Mutating an antibody against ribosomal large subunit pseudouridine synthase B

The target is ribosomal large subunit pseudouridine synthase B from unclassified Caudoviricetes: METSIYTGLKFTTSEVNQNFKIKAHTTNKSGKNLNTLLGVSGLIKLVGVEFANKFIERAFNSGQDKHTSKLRSGVRVTFYSH

The starting antibody Fv, with heavy (HC) and light (LC) chains each numbered sequentially, is: VH: EVQLLESGPGLVKPSQTLSLTCTVSGGSISDANLFWSWIRQHPGKGLEWIGYIRYSGVPNYNPSLKSRVAMSVDTSKNQFSLTLSSVTAADTAVYYCARGERKRRRLDIWGQGTLVTVSS VL: DIQMTQSPSSLSASVGDRVTIACRASQSIDNSLNWYQQKPGKAPKLLIYAASKLQSGVPSRFSGSGSGTDFTLTISSVRPEDFATYFCQQLYDGDWTFGQGTKVDIK

Predicted starting complex, target first:
Amino acid sequence: METSIYTGLKFTTSEVNQNFKIKAHTTNKSGKNLNTLLGVSGLIKLVGVEFANKFIERAFNSGQDKHTSKLRSGVRVTFYSH
Amino acid sequence: EVQLLESGPGLVKPSQTLSLTCTVSGGSISDANLFWSWIRQHPGKGLEWIGYIRYSGVPNYNPSLKSRVAMSVDTSKNQFSLTLSSVTAADTAVYYCARGERKRRRLDIWGQGTLVTVSS
Amino acid sequence: DIQMTQSPSSLSASVGDRVTIACRASQSIDNSLNWYQQKPGKAPKLLIYAASKLQSGVPSRFSGSGSGTDFTLTISSVRPEDFATYFCQQLYDGDWTFGQGTKVDIK
């Protein structure tokens, strides 16, 4: 039995993890670019559940091997299809 | 062998809501790699995609129909459903349900179709 | 949205002929294109996915080619059972569209 373990998340964690590898692209305080592998919980912590739902939905609706969504802050999240 | 079968009323009056259900047999609707689609075909014409839904209940609709379409999944019954509100004669068509596979980007299994006529 | 245009709208062929059907996308869709066959009174049947990959159980006389915007379905030697209408479909983004169809008449 697989259900969402996060309040407000529209997708199951199995559904997301079986379809995508998720990376965040951020910049540290010294200006160096960082790429961080995220789980579903990491995605929610980074962008909040509302944007997590939007980004996951956009990734599922893309016909591409990867899809990048961006926050106004400049933080970018890329979904790589398995 | 996975099979899909459409069911619902074949005659709907104008301004009412068209409701269809697709029953999946020989396989589970609860599959993270699959999505479940509705497509329609007007008499003598081509195919128009209506929308798809994942078993988690998240849909994606054709923008031209989005204001009138709702889809849902009932995993306990292994079914997914379509409603189309405020129908007119222009909604008369054969309605198909189909299984889609995200990784291979294909609609590989289709139901036989059900004719829905919108008439007084 | 991405518009899919098929040509010709219809054609006639003799048994044994090579038949080609074209599908053009209004923008690049890479290889995210399927071909379907529909016989009168029947549901569509998937023939080709990912532009060129043959679906299981489909005869090898069917083949697909192309990428980007221009795609072709080829039937190398038409048989009487290939009388049908053929549709292309793009799945590049979440707003799927079908071509208008190409009717193939045998004789």

All structures and outcomes here are a model's predictions, plausible but unconfirmed by measurement.

HC Y52 and the backbone of LC G94 both hydrogen-bond to target N61. Is HC Y52G with LC G94Y neutral for binding? No, it is predicted to be very detrimental. No reliable pose emerges, perhaps because one mutation removes a partner for N61 while the other crowds it.

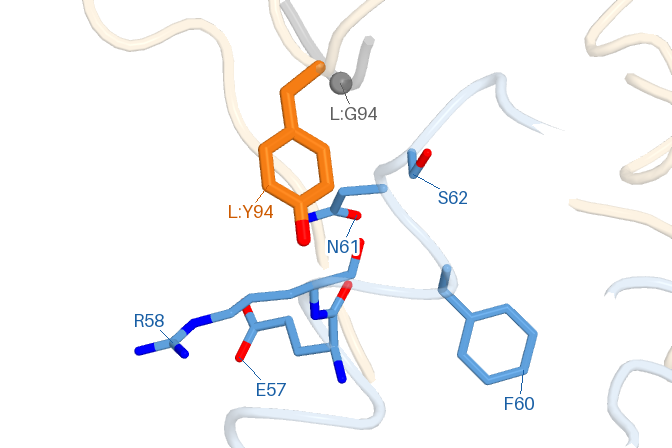
LC G94Y is overlaid on the parent's pose, with the old residue gray, the new one orange and target E57, F60 and N61 blue. Each close-up shows one of several predicted models, with close polar atoms joined by dashes; only those that persist from model to model count as bonds in the text.

HC N33 grazes target N19, and HC V58 rests against target K10 and F11. Would HC N33R with HC V58I bind better or worse than the parent? Better, the model predicts, and this becomes the parent. Both positions keep their partners, though the larger isoleucine may fit more snugly.

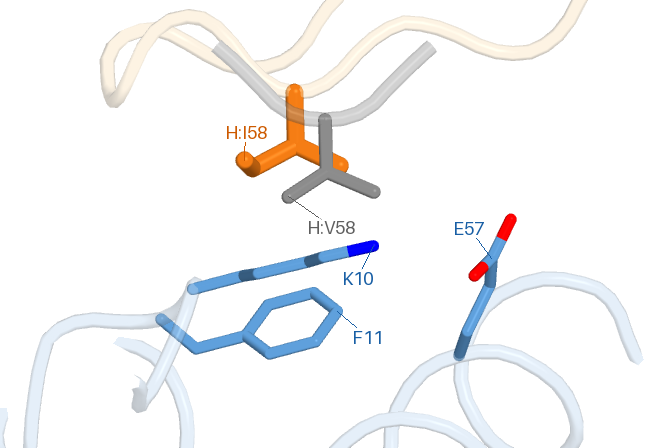
HC V58I is shown beside target K10, F11 and E57.

HC R33 brushes target N19, and LC D93 brushes target N61 and G63. HC R33K with LC D93N: keep or toss? Keep; predicted binding improves. The lysine grazes target Q18 and N19, the asparagine grazes N61, and HC R105 loses its hydrogen bond to G63. These contacts do not explain the gain.

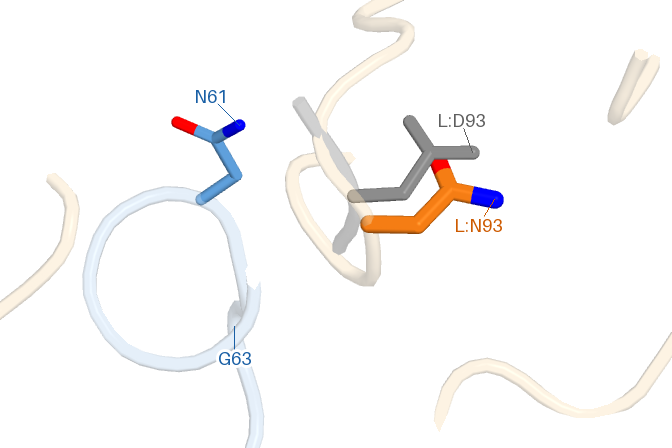
LC D93N is shown near target N61 and G63.

HC F35 has no steady contact, and HC Y55 skims target T12 and E15. HC R102 hydrogen-bonds to target N19 and S81 and lies against F20 and F60. Are HC F35Y, Y55F and R102F together neutral? No, modelled binding is far worse, with no dependable pose. Phenylalanine cannot replace arginine's hydrogen bonds, a likely cause, though the other mutations may contribute.

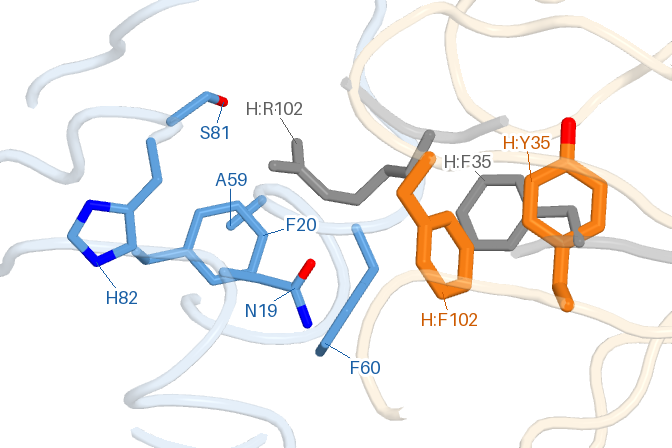
HC R102F and F35Y appear with target N19, F20, F60 and S81.

HC S56 hydrogen-bonds to target E15, while HC R105 bonds to the backbone of target F60 and S62 and touches G63. Would HC S56M with HC R105K bind better or worse? Much worse, by prediction. The model finds no convincing complex, leaving the responsible mutation unclear.

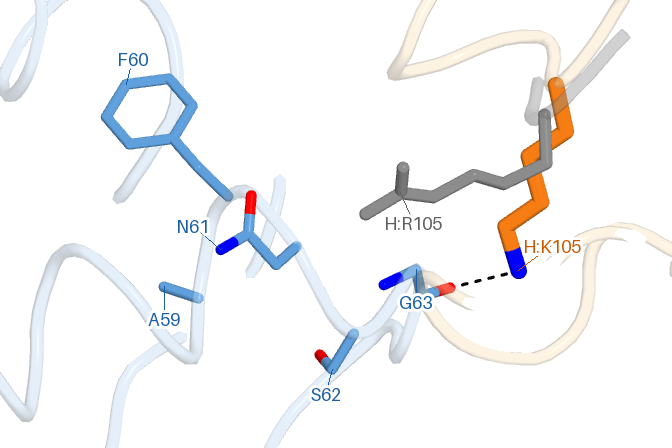
HC R105K appears beside target residues A59 through G63.

HC K33 lightly touches target Q18 and N19, and HC R105 holds the backbone around target S62. HC K33R with HC R105K: keep or toss? Toss; predicted binding worsens. HC R33 grazes N19, and HC K105 touches target G63 without the backbone bonds. Lysine's single amine probably cannot bridge carbonyls as arginine's broad guanidinium does.

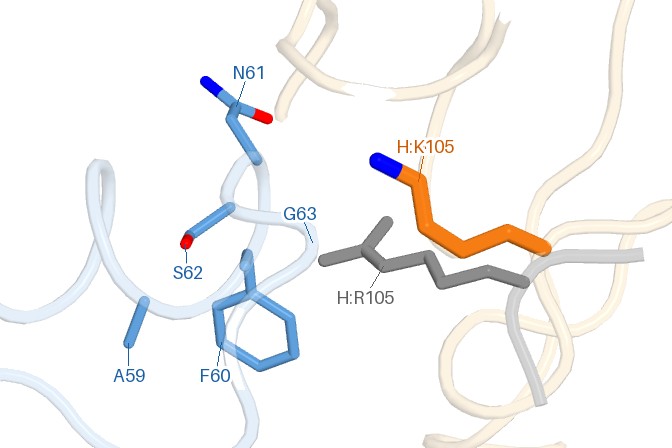
HC R105K is drawn with target F60, S62 and G63.

HC N60 rests against target N61, and HC R102 links target N19 and S81. Is HC N60Y with HC R102E neutral? No, computed binding falls sharply. The pose shifts, the tyrosine meets target K10, and the glutamate retains only target F60. HC R104 gains a salt bridge to target D65, but light-chain contacts are lost. Replacing a positive hydrogen-bond donor with an acid plausibly removes an anchor.

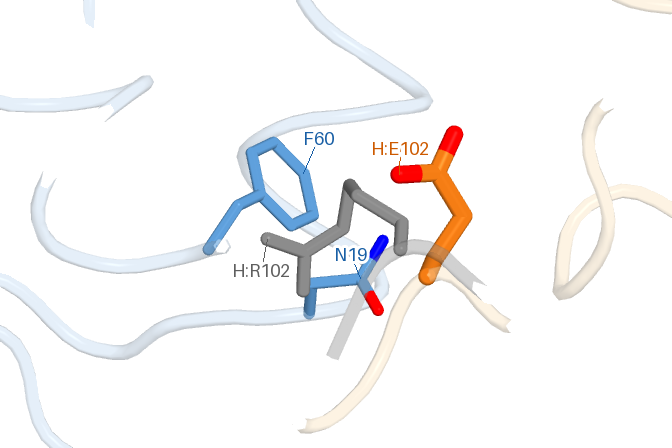
HC R102E appears near target N19 and F60, with the parent overlaid on the new pose.

HC A32 contacts target E15, Q18 and N19, HC K103 lies against target H82, and LC S32 bonds to the backbone of target G63. Would HC A32Q, HC K103H and LC S32L bind better or worse? Far worse, in the model, with no trustworthy pose. Glutamine may crowd the target helix and leucine lacks serine's hydroxyl, but no cause is isolated.

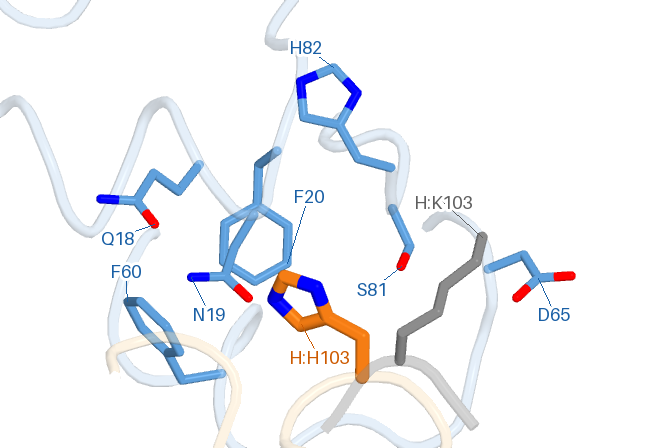
HC K103H is overlaid on the parent's pose near target D65, S81 and H82.

HC K33 skims target Q18 and N19, and LC G94 shares a backbone hydrogen bond with target N61. HC K33R with LC G94R: keep or toss? Toss; expected binding drops steeply, and no clear pose remains. This parent's close backbone approach may leave little room for a side chain.

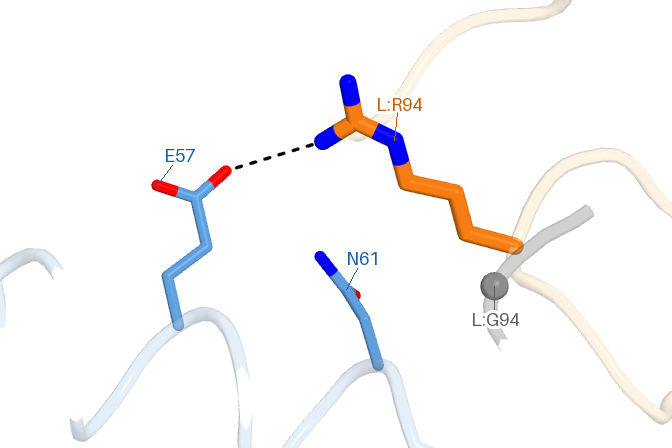
LC G94R is shown with target E57 and N61.

HC R54 leans on target F60, whose backbone bonds to HC R105. Is HC R54Y with HC R105K neutral? No, it is predicted to do great harm, leaving no reliable pose. The recurring lysine is suspect, although the tyrosine's effect cannot be separated here.

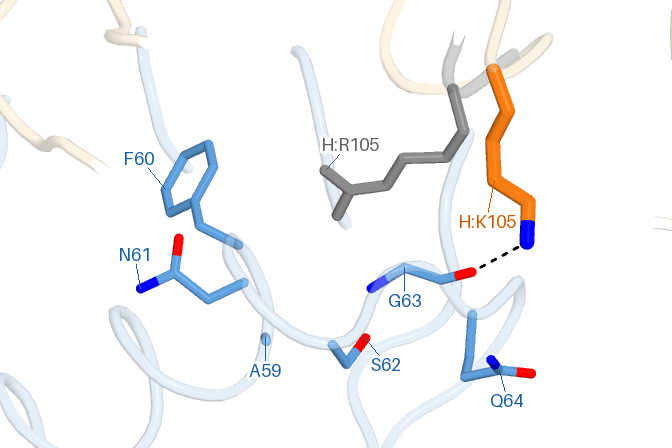
HC R105K is drawn beside target residues A59 through Q64.

HC R54 touches target F60, and HC I58 touches target K10. Would HC R54D with HC I58P bind better or worse? Far worse, the model suggests, without settling on a pose. Aspartate may be repelled by target E15 and E57, and proline may distort the binder's loop.

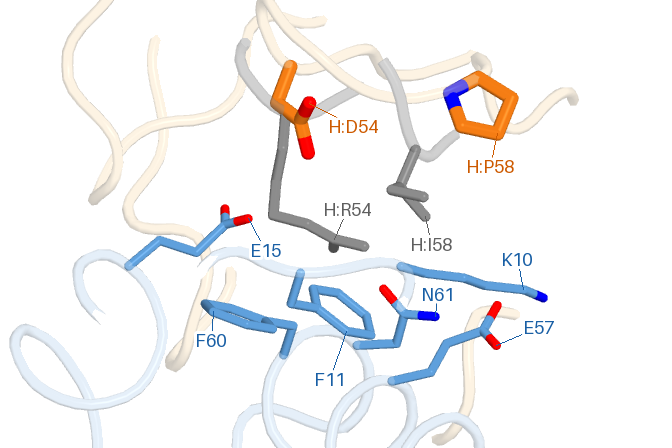
HC R54D and I58P appear with target K10, F11, E15, E57 and F60.

HC R54 still meets target F60, and HC S56 bonds to target E15. HC R54Y with HC S56M: keep or toss? Keep; computed binding improves, giving a new parent. The tyrosine lies against F60 and hydrogen-bonds to its backbone, while the methionine covers target F11 and E15. HC Y55 gains a bond to E15, HC I58 reaches target E57, and HC R105 pairs with target D65, although LC G94 loses its backbone bond. The new residues probably suit this aromatic patch, which points to HC R105K in their earlier losses.

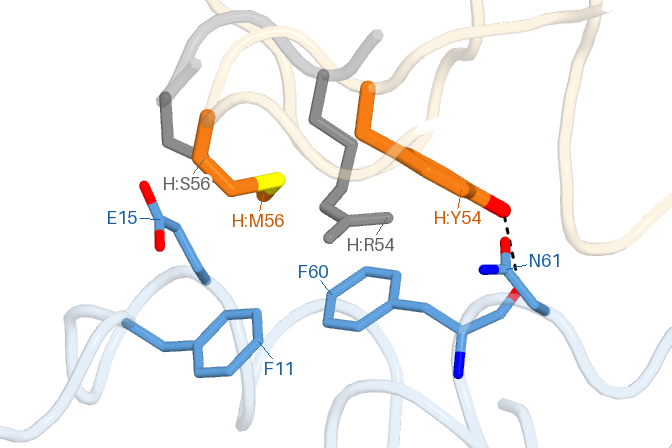
HC R54Y and S56M are shown with target F11, E15, F60 and N61.

HC R105 now touches target G63 and forms a salt bridge with D65, while LC G94 only skims target N61 through G63. Is HC R105K with LC G94R neutral? No, it is strongly detrimental in the model. The lysine bonds to G63's backbone but lacks the bridge, and the arginine grazes target R58 and N61. Lost light-chain contacts with target Q64 probably add to the cost.

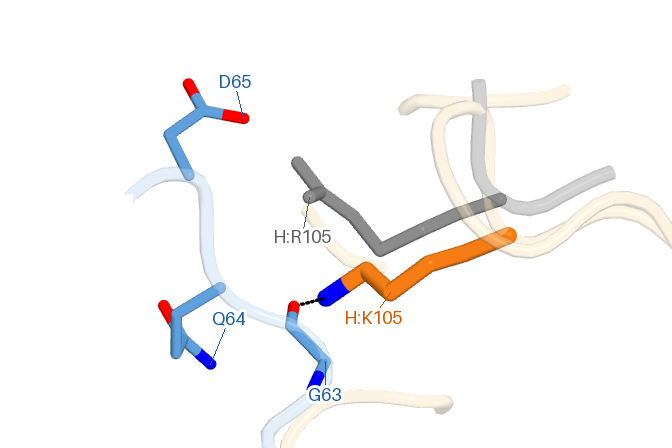
HC R105K appears with target G63, Q64 and D65.

HC K103 touches target H82 and, like HC R105, pairs with target D65. Would HC K103Q with HC R105K bind better or worse? Much worse, by prediction. The new residues bond to the backbones of H82 and G63 respectively, but both salt bridges vanish, as does the bond from HC Y52 to target N61. Leaving D65 unpaired is probably costly.

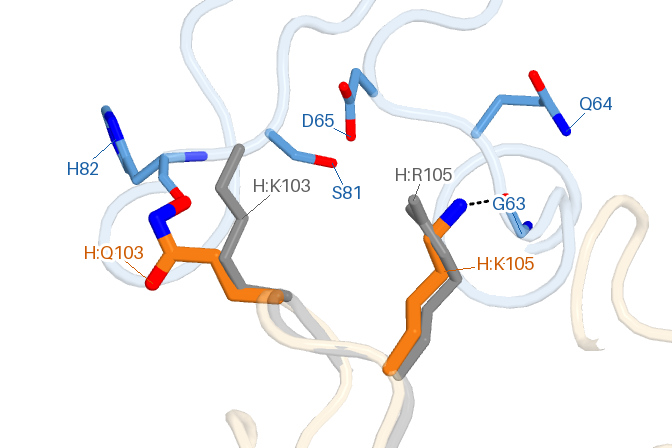
HC K103Q and R105K appear with target G63, D65 and H82.

The backbone of HC P59 bonds to target N61, and LC N93 bonds to target Q64. HC P59L with LC N93T: keep or toss? Either; predicted binding hardly moves, so the parent stays. Both contacts become glancing and HC K103 loses its salt bridge, perhaps offset by a new bond from HC R105 to target G63.

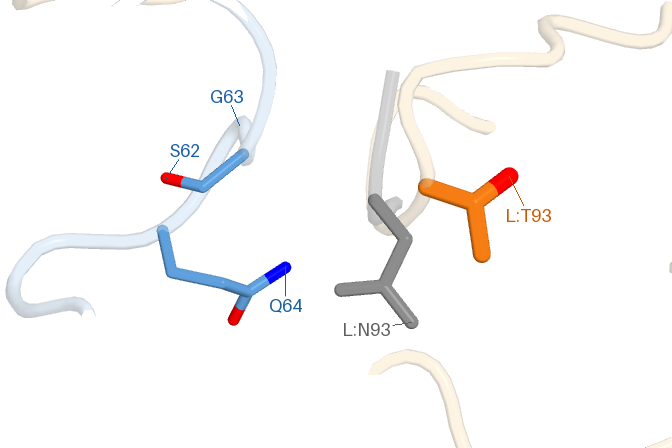
LC N93T is drawn near target S62, G63 and Q64.

HC A32 contacts target E15 and N19, HC P59 bonds to target N61, and LC G94 grazes it. Are HC A32P, HC P59A and LC G94R together neutral? Yes, roughly, in the model, and the parent stays. Proline adds contact with target Q18 and arginine settles against N61, possibly balancing bonds lost at HC 59, HC K103 and LC N93. Glycine is therefore not essential at LC 94 in this setting.

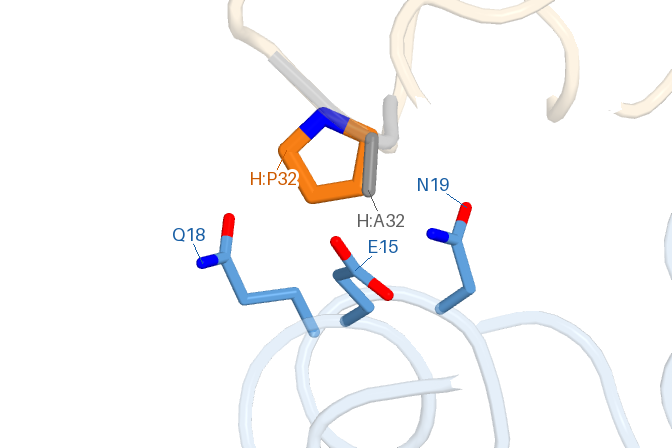
HC A32P is shown beside target E15, Q18 and N19.

HC Y55 touches and hydrogen-bonds to target E15, and HC R105 pairs with target D65. Would HC Y55W with HC R105K bind better or worse? Far worse, as computed. Tryptophan merely brushes E15, and lysine holds target G63 without the bridge to D65. Losing a partner at both acids likely explains the drop.

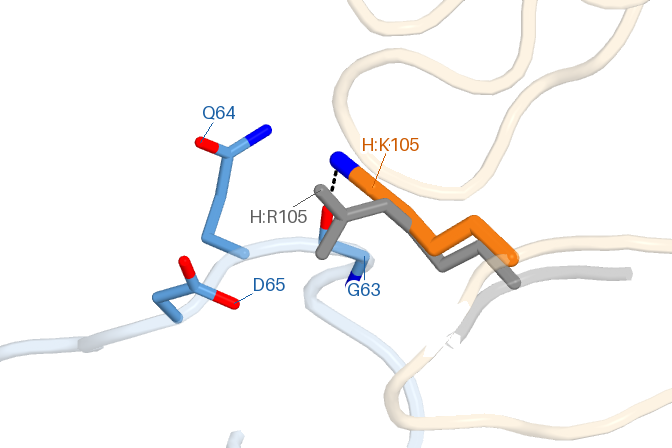
HC R105K is shown near target G63, Q64 and D65.

HC P59 bonds through its backbone to target N61, LC L91 grazes target G63, and LC W96 has no lasting contact. HC P59T with LC L91V and LC W96L: keep or toss? Keep; predicted binding improves. Contacts at these positions are unchanged, but HC K103 gains bonds to the backbone of target S81 and H82, and HC R105 trades its salt bridge for a bond to target F60's backbone. LC N93 loses its bond to target Q64. The benefit may come indirectly from loop repositioning, and no single mutation can be credited.

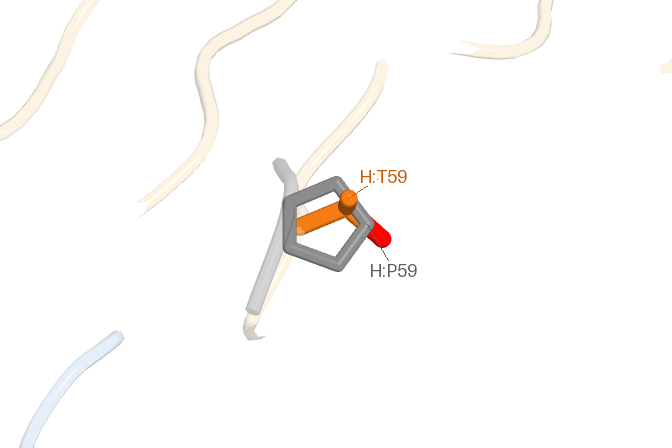
HC P59T is shown with no target residue near enough to draw.

This last variant is the best overall and is predicted to bind far better than the start. It carries HC N33K, R54Y, S56M, V58I and P59T, with LC L91V, D93N and W96L: VH: EVQLLESGPGLVKPSQTLSLTCTVSGGSISDAKLFWSWIRQHPGKGLEWIGYIYYMGITNYNPSLKSRVAMSVDTSKNQFSLTLSSVTAADTAVYYCARGERKRRRLDIWGQGTLVTVSS VL: DIQMTQSPSSLSASVGDRVTIACRASQSIDNSLNWYQQKPGKAPKLLIYAASKLQSGVPSRFSGSGSGTDFTLTISSVRPEDFATYFCQQVYNGDLTFGQGTKVDIK

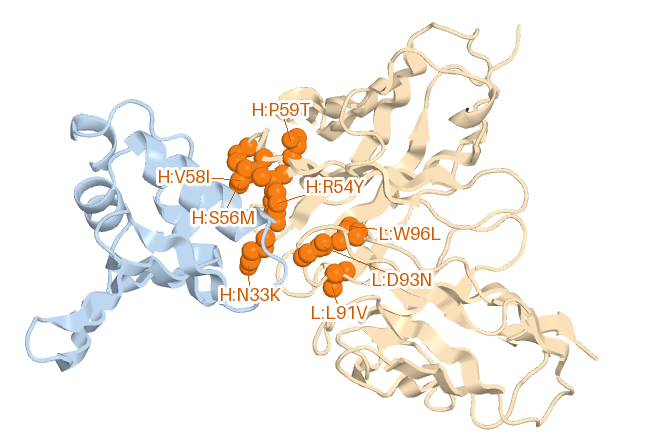
The final complex shows the target in pale blue, the binder in pale orange and the mutated side chains as orange spheres.

The predictions favor a positively charged HC CDR3: arginine at HC 102 for target N19, F20, F60 and S81, lysine at HC 103 for target D65 and H82, and arginine at HC 105 for the target backbone from F60 to G63. They also favor tyrosines at HC 52, 54 and 55, hydrogen-bonding to target N61, F60 and E15 respectively, and hydrophobic HC M56 and I58 over target F11 and F60. A compact residue at HC 32, and LC Y92 against target Q64, complete the interface.

They argue against replacing HC R102, against an acid at HC 54 combined with proline at HC 58, and against the seemingly conservative HC R105K, which is never tried alone but loses in every combination. HC 59 appears tolerant, whereas bulk at LC 94 is risky and depends on its surroundings.